Interviewer: The target is an OmpA-like domain-containing protein from Gammaproteobacteria: MNSFHGVLEEIRIEGHTSSIWVGASEEDAYFFNMKLSQDRTNAVLTYVHFTEDDSDMRKWIRKNVAAAGYSSSRLILTKDGLEDRERSRRVDFKVVTNAETQIRKILTE

The starting nanobody, numbered sequentially, is: QVQLQESGGGLVQAGGSLRLSCAASGSILDSDMITWYRQAPGKQREWVATMITPTTIRYASSVEGRFTLSRDNAKNTVYLQMNSLKPEDTAVYYCNLHRLFDEYWGQGTQVTVSS

Modelled complex:
């Protein structure tokens, strides 16, 4: 029975924003939103960790869960190709796997 | 819940100085992003400056070199020092604080610069 742990590389908490910071330049807006997205994902990871009562699960979270801010680098677009600001502002959980590494192991054995 | 109160506005002659204060009802965290905006009659709200961290501050080009943003953690207060004031600086000035998913606004303070 293959376990999920044998394929999992990380769970990533991703913070995303719109491209807008009212009145700021494009460059300033990007870095204001970068800090915001990073602070949000750090807060989410902290919350997830400390609401867990089981010490083994807390240890697993520290080993396997990462937090990353993306600012506005991954916008969601409308059908017309314009920025969907509401949907771009989000926090996602992504499961990252090492499927390529596992395939390579099979091929060399 | 953070409440913000601006003060220090008033009437000043061109070339003069004012210092605006933004007092918070509780501690201002190092991770809080603090912004000043201004709004003149009939115009859209204009970004003035943002304190991203206690040591990293960005200014709008229209005020850079004339305005200085600072904070006093012991008083839970942020200051906007405004020097070399011009009539076009006339506006209601608003303090804003971003804390994670929350955004807080003050009521504003009027600055009027006479020519």
């Amino acid at each position: 029975m293959n376990s999920f742990h044998g394929v999992l590389e990380e769970i990533r908490i991703e913070g995303h924003t719109s491209s807008i910071w009212v009145g700021a330049s494009e460059e300033d807006a990007y870095f204001f939103n970068m800090k915001l997205s990073q602070d949000r994902t750090n807060a989410v990871l902290t919350y997830v960790h400390f609401t867990e009562d089981d010490s083994d699960m807390r240890k697993w979270i520290r080993k396997n869960v990462a937090a990353a801010g993306y600012s506005s680098s991954r916008l969601i677009l409308t059908k017309d190709g314009l920025e969907d600001r509401e949907r771009s502002r989000r926090v996602d959980f992504k499961v990252v796997t090492n499927a390529e590494t596992q395939i390579r192991k099979i091929l060399t054995e | 819940q953070v409440q913000l109160q601006e003060s220090g506005g008033g009437l000043v002659q061109a070339g003069g100085s004012l210092r605006l204060s933004c007092a918070a009802s509780g501690s201002i965290l190092d991770s809080d992003m603090i912004t000043w905006y201004r709004q003149a009659p009939g115009k859209q709200r204009e970004w003035v400056a943002t304190m991203i961290t206690p040591t990293t501050i960005r200014y709008a080009s229209s005020v850079e070199g004339r305005f200085t943003l600072s904070r006093d953690n012991a008083k839970n207060t942020v200051y906007l020092q405004m020097n070399s004031l011009k009539p076009e600086d006339t506006a209601v000035y608003y303090c804003n604080l971003h804390r994670l998913f929350d955004e807080y606004w003050g009521q504003g303070t009027q600055v009027t610069v006479s020519s």

Designer: Every structure and binding effect discussed here is predicted rather than measured.

Interviewer: The binder's I52, in CDR2, rests against the target's F32 and K35. Is binding better after I52H, or not?

Designer: Not better; it is predicted to be unchanged. Histidine keeps both contacts and hydrogen-bonds to the backbone of the target's F31. That bond may only repay the cost of burying a more polar side chain.

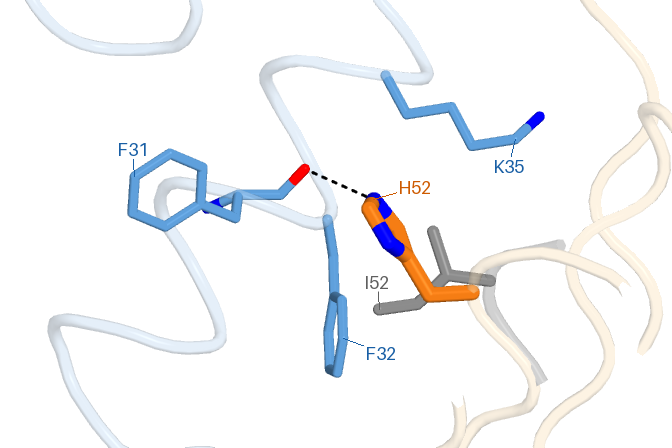
I52H beside the target's F31, F32 and K35, with the old side chain gray, the new one orange and target residues blue. Each close-up shows one of several predicted models, with close polar atoms joined by dashes; some don't hold up in repeat predictions, and the text doesn't count them.

Interviewer: In CDR3, F101 lies against the target's R40 and V91. How would the binder fare with F101W?

Designer: Likely better, by prediction, and this mutant becomes the parent sequence. Tryptophan meets R40 and V44, while the binder's L100 also settles against R40. The broader ring probably covers more of the arginine and the hydrophobic surface beside it.

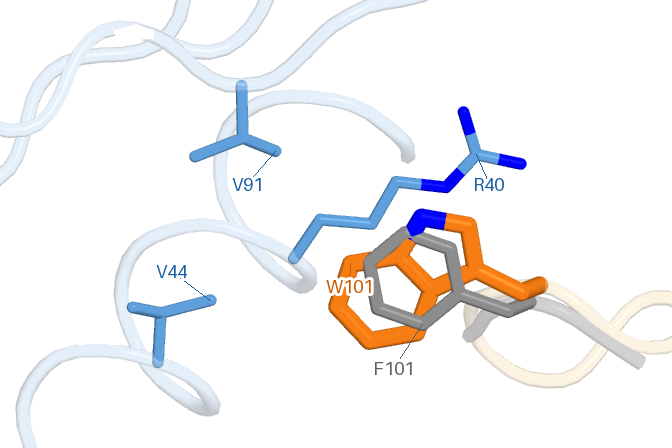
F101W with the target's R40, V44 and V91.

Interviewer: The backbone of the binder's S31, in CDR1, hydrogen-bonds to the target's K35, while T50 touches F32 and H98 touches W21. Does S31N+T50G+H98D make binding less effective?

Designer: Yes, less effective by prediction, with no reliable bound arrangement. Removing a side chain beside one aromatic ring and putting a charge beside another could both hurt, but the effects can't be separated.

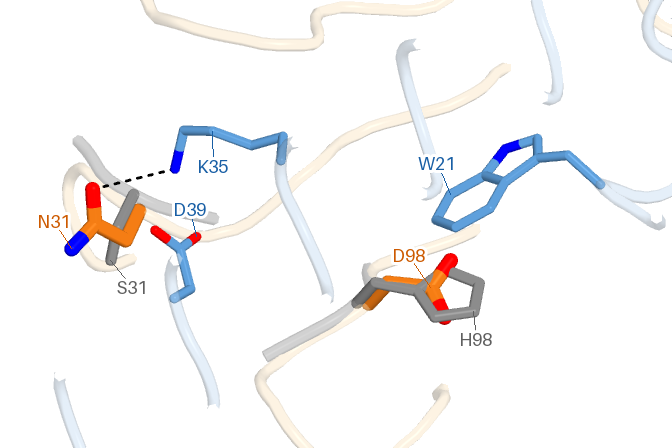
S31N and H98D with the target's W21, K35 and D39.

Interviewer: W101 covers the target's R40 and V44. With W101L, would the complex be more or less stable?

Designer: Much less stable, the prediction says, and the binder's placement becomes uncertain. Leucine is hydrophobic too, so this site seems to need something more, probably a broad, flat ring.

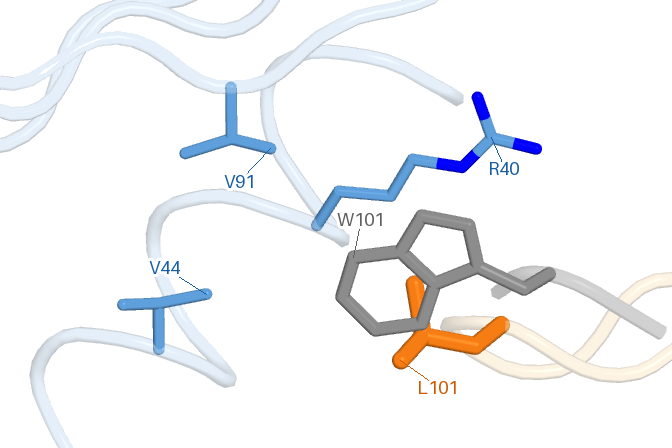
W101L with the target's R40, V44 and V91.

Interviewer: The binder's R58 forms a salt bridge with the target's D28 and leans on F32. Could changing it along with S31 and W101, in S31P+R58K+W101Y, boost predicted affinity?

Designer: No, it is predicted to reduce binding sharply, and no convincing complex emerges. Lysine keeps the charge but lacks arginine's flat tip, tyrosine is smaller than tryptophan, and proline constrains the backbone. Any of these could contribute.

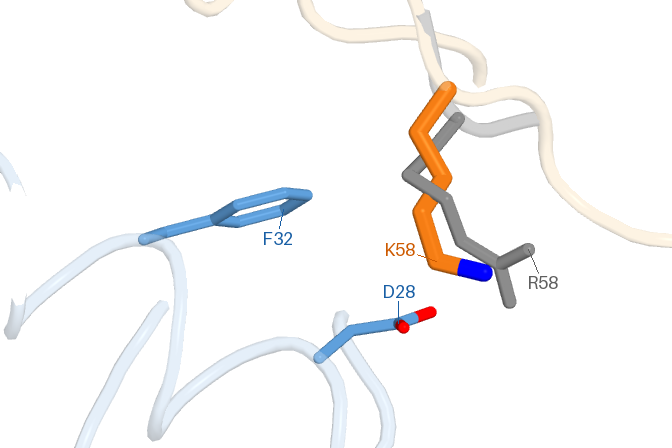
R58K with the target's D28 and F32.

Interviewer: T53, in CDR2, touches the target's K35. Is binding better after T53Y?

Designer: Not better; predicted binding stays about level. Tyrosine finds no lasting contact with the target, which suggests that threonine's contact is worth little.

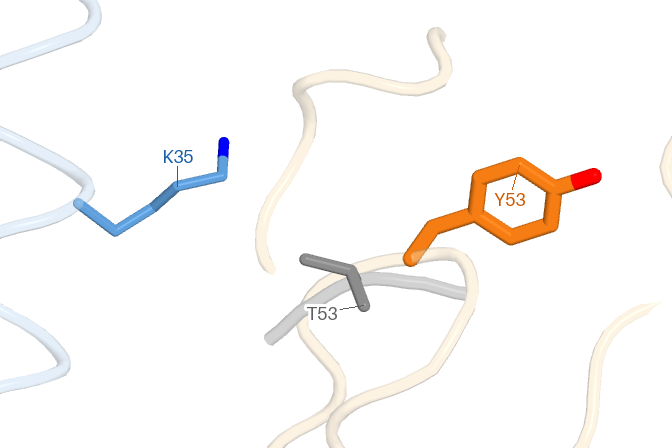
T53Y with the target's K35.

Interviewer: The binder's L100 sits against the target's D39, R40 and A43, with a backbone hydrogen bond to R40. S31 bonds to K35, and T35 grazes W21. How would S31Y+T35S+L100P fare?

Designer: It is expected to fare worse than the parent sequence. Both backbone bonds survive, and the binder's Y37 gains a hydrogen bond to W21, but proline misses A43 and serine loses the light touch on W21. Reduced packing may be responsible, though no substitution is isolated.

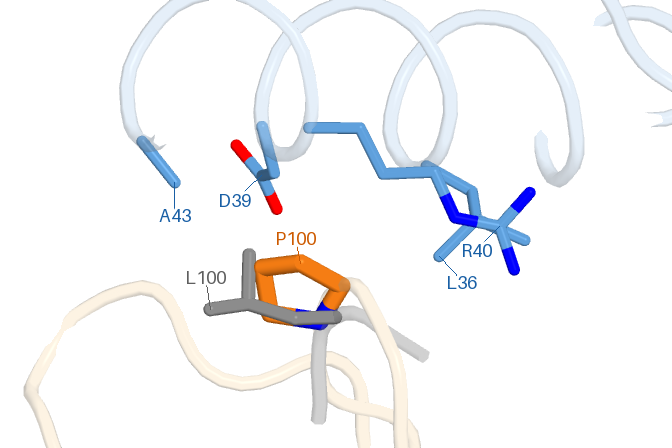
L100P with the target's L36, D39, R40 and A43.

Interviewer: The binder's D32 has no stable target contact, T53 touches K35, and R58 pairs with D28. Does D32Y+T53I+R58Q make binding less effective?

Designer: Yes, far less effective in the prediction, which gives no trustworthy placement. Neutral glutamine cannot form the salt bridge, a plausible cause, but the other substitutions may matter too.

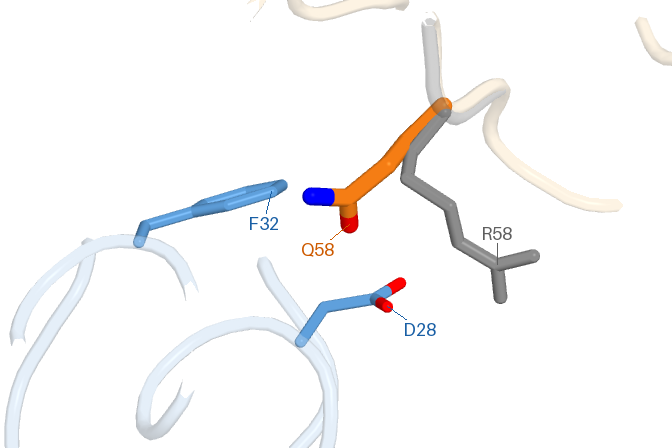
R58Q, laid onto the earlier design's pose, with the target's D28 and F32.

Interviewer: L100 spans the target's D39, R40 and A43. Would L100F make the complex more or less stable?

Designer: Less stable, as modelled. Phenylalanine keeps D39, A43 and the backbone bond but no longer packs against R40. Its rigid ring may fit this helix surface less well than leucine.

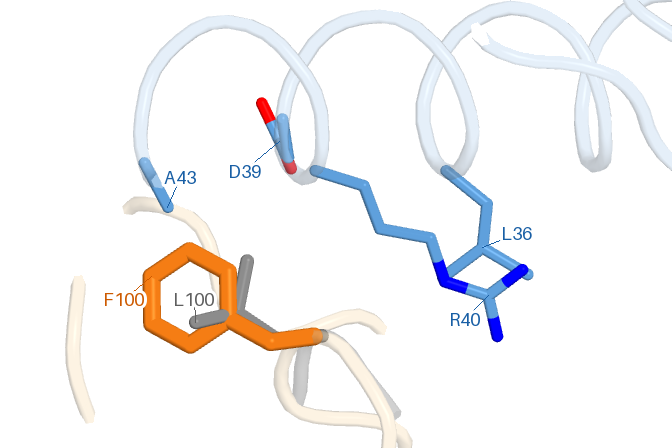
L100F with the target's L36, D39, R40 and A43.

Interviewer: I52 still rests on the target's F32 and K35. Could I52P boost predicted affinity?

Designer: Yes, it is expected to boost binding, and the mutant becomes the parent sequence. Proline stays against F32, and its backbone accepts a hydrogen bond from K35. The ring may hold CDR2 in a shape that presents that carbonyl to the lysine.

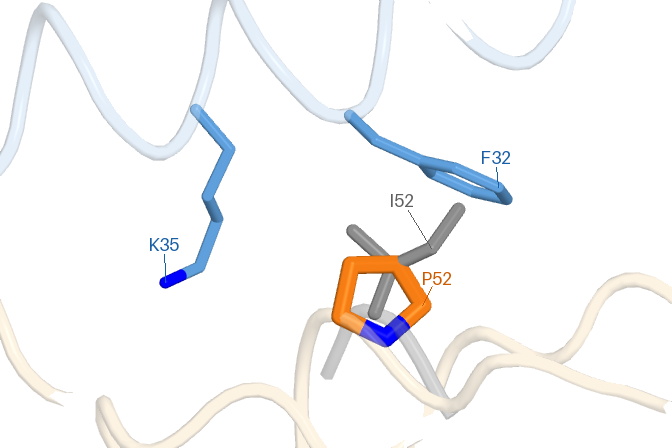
I52P with the target's F32 and K35.

Interviewer: Is binding better after L100G, which removes the side chain lying on the target's D39, R40 and A43?

Designer: No, it's predicted to be worse. Glycine only brushes L36, D39 and R40, and its backbone bond to R40 is gone. The binder's H98 reaches L36, and W101 gains V91 and a hydrogen bond to R40's backbone, but these apparently don't offset the lost contacts and added flexibility.

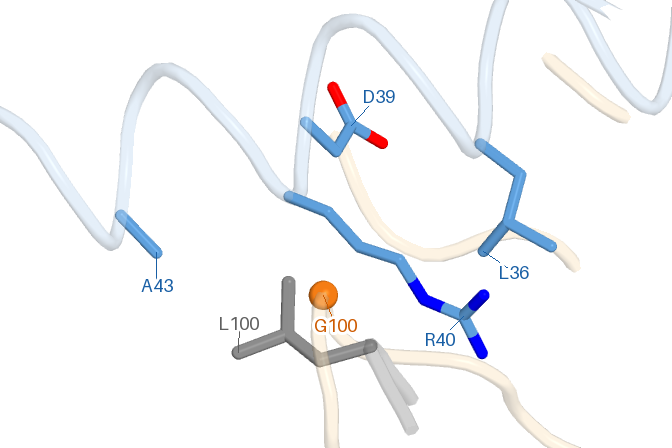
L100G with the target's L36, D39, R40 and A43.

Interviewer: The binder's T50 and P52 both touch the target's F32, P52 bonds to K35, and L100 lies along the helix. How would T50L+P52V+L100A fare?

Designer: Likely worse than the parent sequence, the prediction says. Leucine reaches W21 as well as F32. Alanine keeps D39, R40 and the backbone bond, and H98 and W101 gain the same contacts as with glycine. Valine touches F32 and K35 but lacks proline's hydrogen bond, so giving up proline is one possible cause.

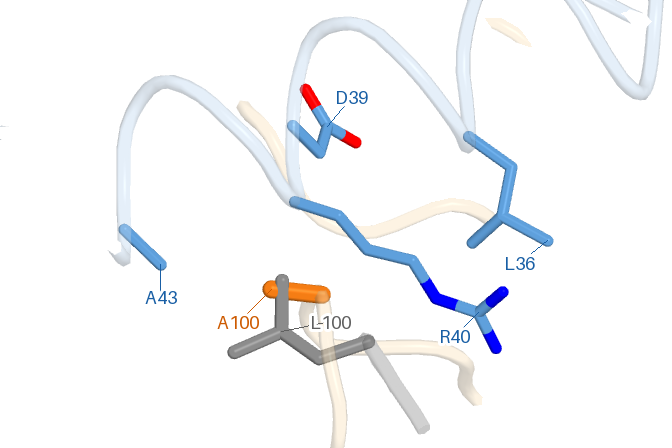
L100A with the target's L36, D39, R40 and A43.

Interviewer: Does L100I, reshaping the side chain against the target's D39, R40 and A43, make binding less effective?

Designer: Yes, it is expected to be less effective. Isoleucine keeps the backbone bond but loses A43, and the binder's M33 loses a contact with the target's L36. Branching close to the backbone may shift how the binder sits.

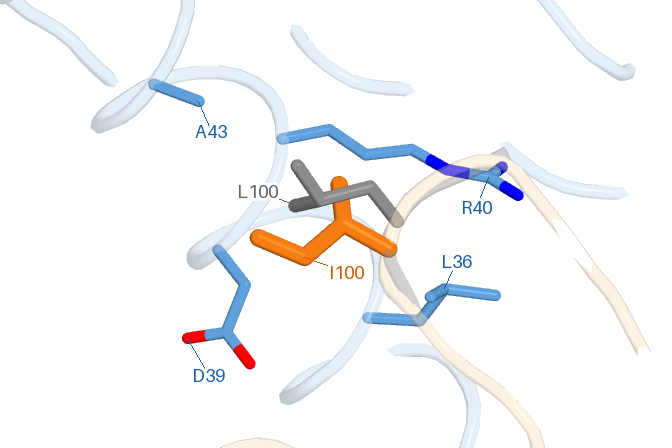
L100I with the target's L36, D39, R40 and A43.

Interviewer: S31 holds the target's K35 through its backbone. With S31D, would the complex be more or less stable?

Designer: About equally stable, by prediction. The backbone bond remains. Aspartate brings a negative charge close to the target's D39, but any repulsion seems small or is offset by the nearby lysine.

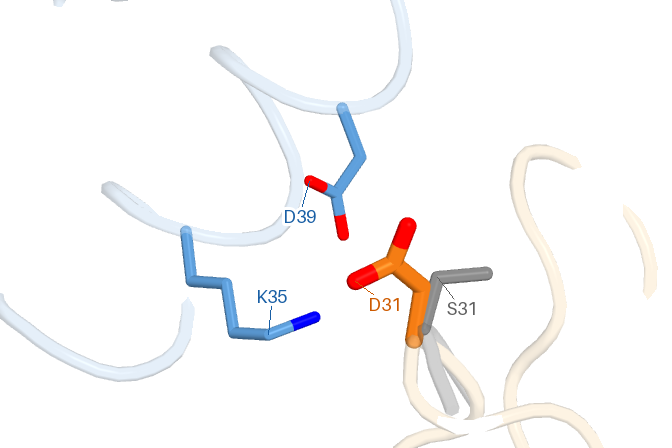
S31D with the target's K35 and D39.

Interviewer: Could S31Q, a longer, neutral side chain at that same K35 contact, boost predicted affinity?

Designer: No, modelled binding stays about level. Glutamine preserves the bond and adds nothing new, consistent with a position that works mainly through its backbone.

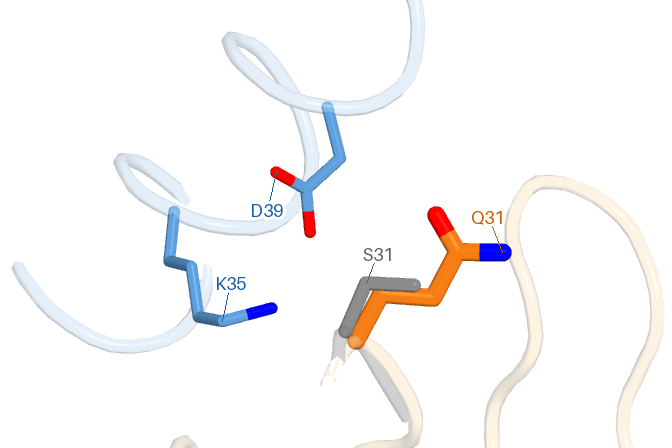
S31Q with the target's K35 and D39.

Interviewer: The binder's S31 and T53 both meet the target's K35, and W101 covers R40 and V44. Is binding better after S31N+T53D+W101D?

Designer: No, it's predicted to be far worse, without a dependable bound structure. Aspartate might seem a natural partner for R40, but it cannot cover hydrophobic surface. Losing tryptophan is my main suspect, since W101L alone is also very damaging.

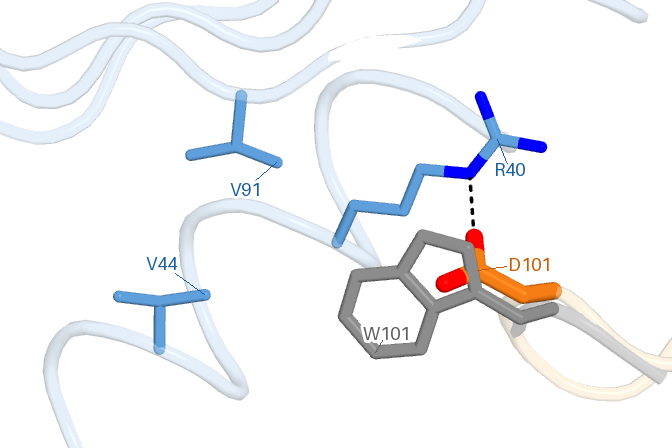
W101D with the target's R40, V44 and V91.

Interviewer: T53 touches the target's K35, H98 touches W21, and L100 spans D39, R40 and A43. How would the binder fare with T53D+H98I+L100A?

Designer: It is predicted to fare better, so this becomes the parent sequence. Aspartate only grazes K35, isoleucine lies against W21, and alanine keeps D39, R40 and the backbone bond. W101 gains V91 and a hydrogen bond to R40's backbone.

Alanine may leave tryptophan room to settle, while isoleucine gives W21 a more hydrophobic partner. But W101 makes those same gains in two mutants predicted to bind worse, so the credit belongs to the combination.

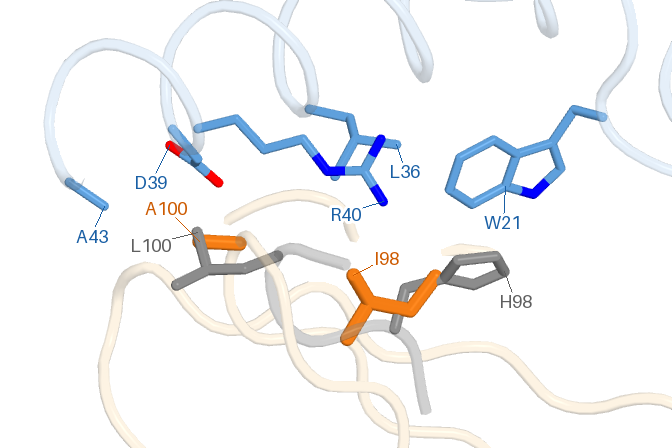
L100A and H98I with the target's W21, L36, D39, R40 and A43.

Interviewer: P52 sits against the target's F32 and bonds to K35. Does P52K make binding less effective?

Designer: Yes, less effective, as modelled. Lysine touches F32 and K35, but the backbone bond disappears. The binder's M33 also loses L36, and T50 loses a hydrogen bond it makes to W21 in the parent sequence. A looser loop and a positive charge beside K35 could both contribute.

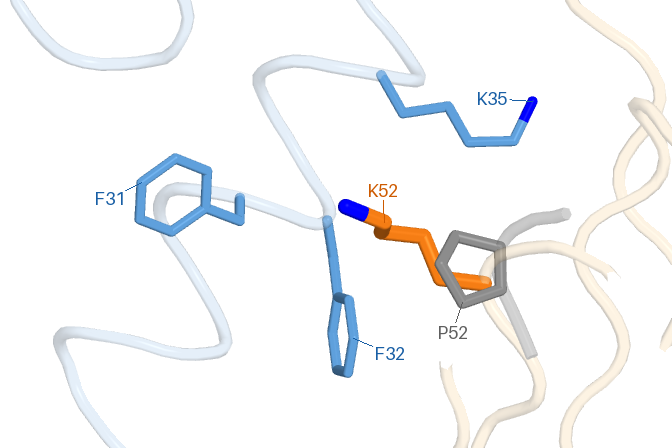
P52K with the target's F31, F32 and K35.

Interviewer: T50 bonds to the target's W21 and touches F32, P52 meets F32 and K35, and A100 meets D39 and R40. Would T50I+P52Y+A100I make the complex more or less stable?

Designer: Less stable, in the prediction. Tyrosine keeps the backbone bond to K35 and I100 reaches A43, but I50 cannot hydrogen-bond to W21. The binder's Y37 gains W21 and V22, and W47 trades packing against G23 for a backbone bond. Meanwhile S31 loses K35 and M33 loses F32. The added bulk seems to shift the interface, though no single substitution can be blamed.

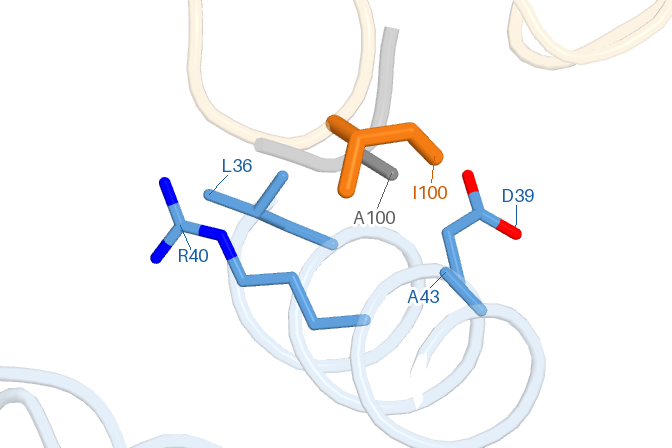
A100I with the target's L36, D39, R40 and A43.

Interviewer: Which design comes out best overall?

Designer: The one carrying I52P+T53D+H98I+L100A+F101W. It is predicted to bind far better than the starting nanobody, with a confidently modelled interface.

Its sequence is: QVQLQESGGGLVQAGGSLRLSCAASGSILDSDMITWYRQAPGKQREWVATMPDPTTIRYASSVEGRFTLSRDNAKNTVYLQMNSLKPEDTAVYYCNLIRAWDEYWGQGTQVTVSS

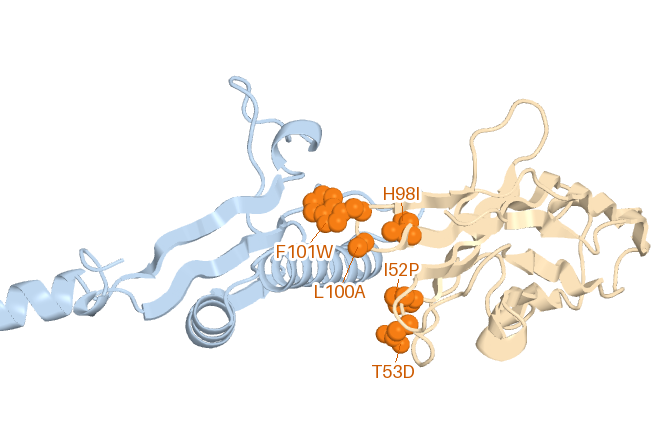
The whole final complex, with the target pale blue, the binder pale orange and side chains that differ from the start as orange spheres.

Interviewer: What does this target want from a binder?

Designer: The predictions favor tryptophan at binder position 101, covering the target's R40, V44 and V91. They favor proline at 52, against F32 and with its backbone bonded to K35. At 100, the best design has alanine, bonded through its backbone to R40 and accompanied by I98 against W21 and D53 near K35. Those three are supported only as a set.

The binder's M33, W47, T50 and R58 complete the surface around the target's F32, with T50 bonding to W21 and R58 pairing with D28. Every mutant altering T50 or R58 is predicted to bind worse, though always with other substitutions present. Positions 31 and 53 appear more tolerant.

The predictions argue against a smaller side chain at 101, lysine at 52, and glycine, phenylalanine or isoleucine in place of leucine at 100. Overall, they favor close hydrophobic packing that preserves the backbone hydrogen bonds to the target's K35 and R40.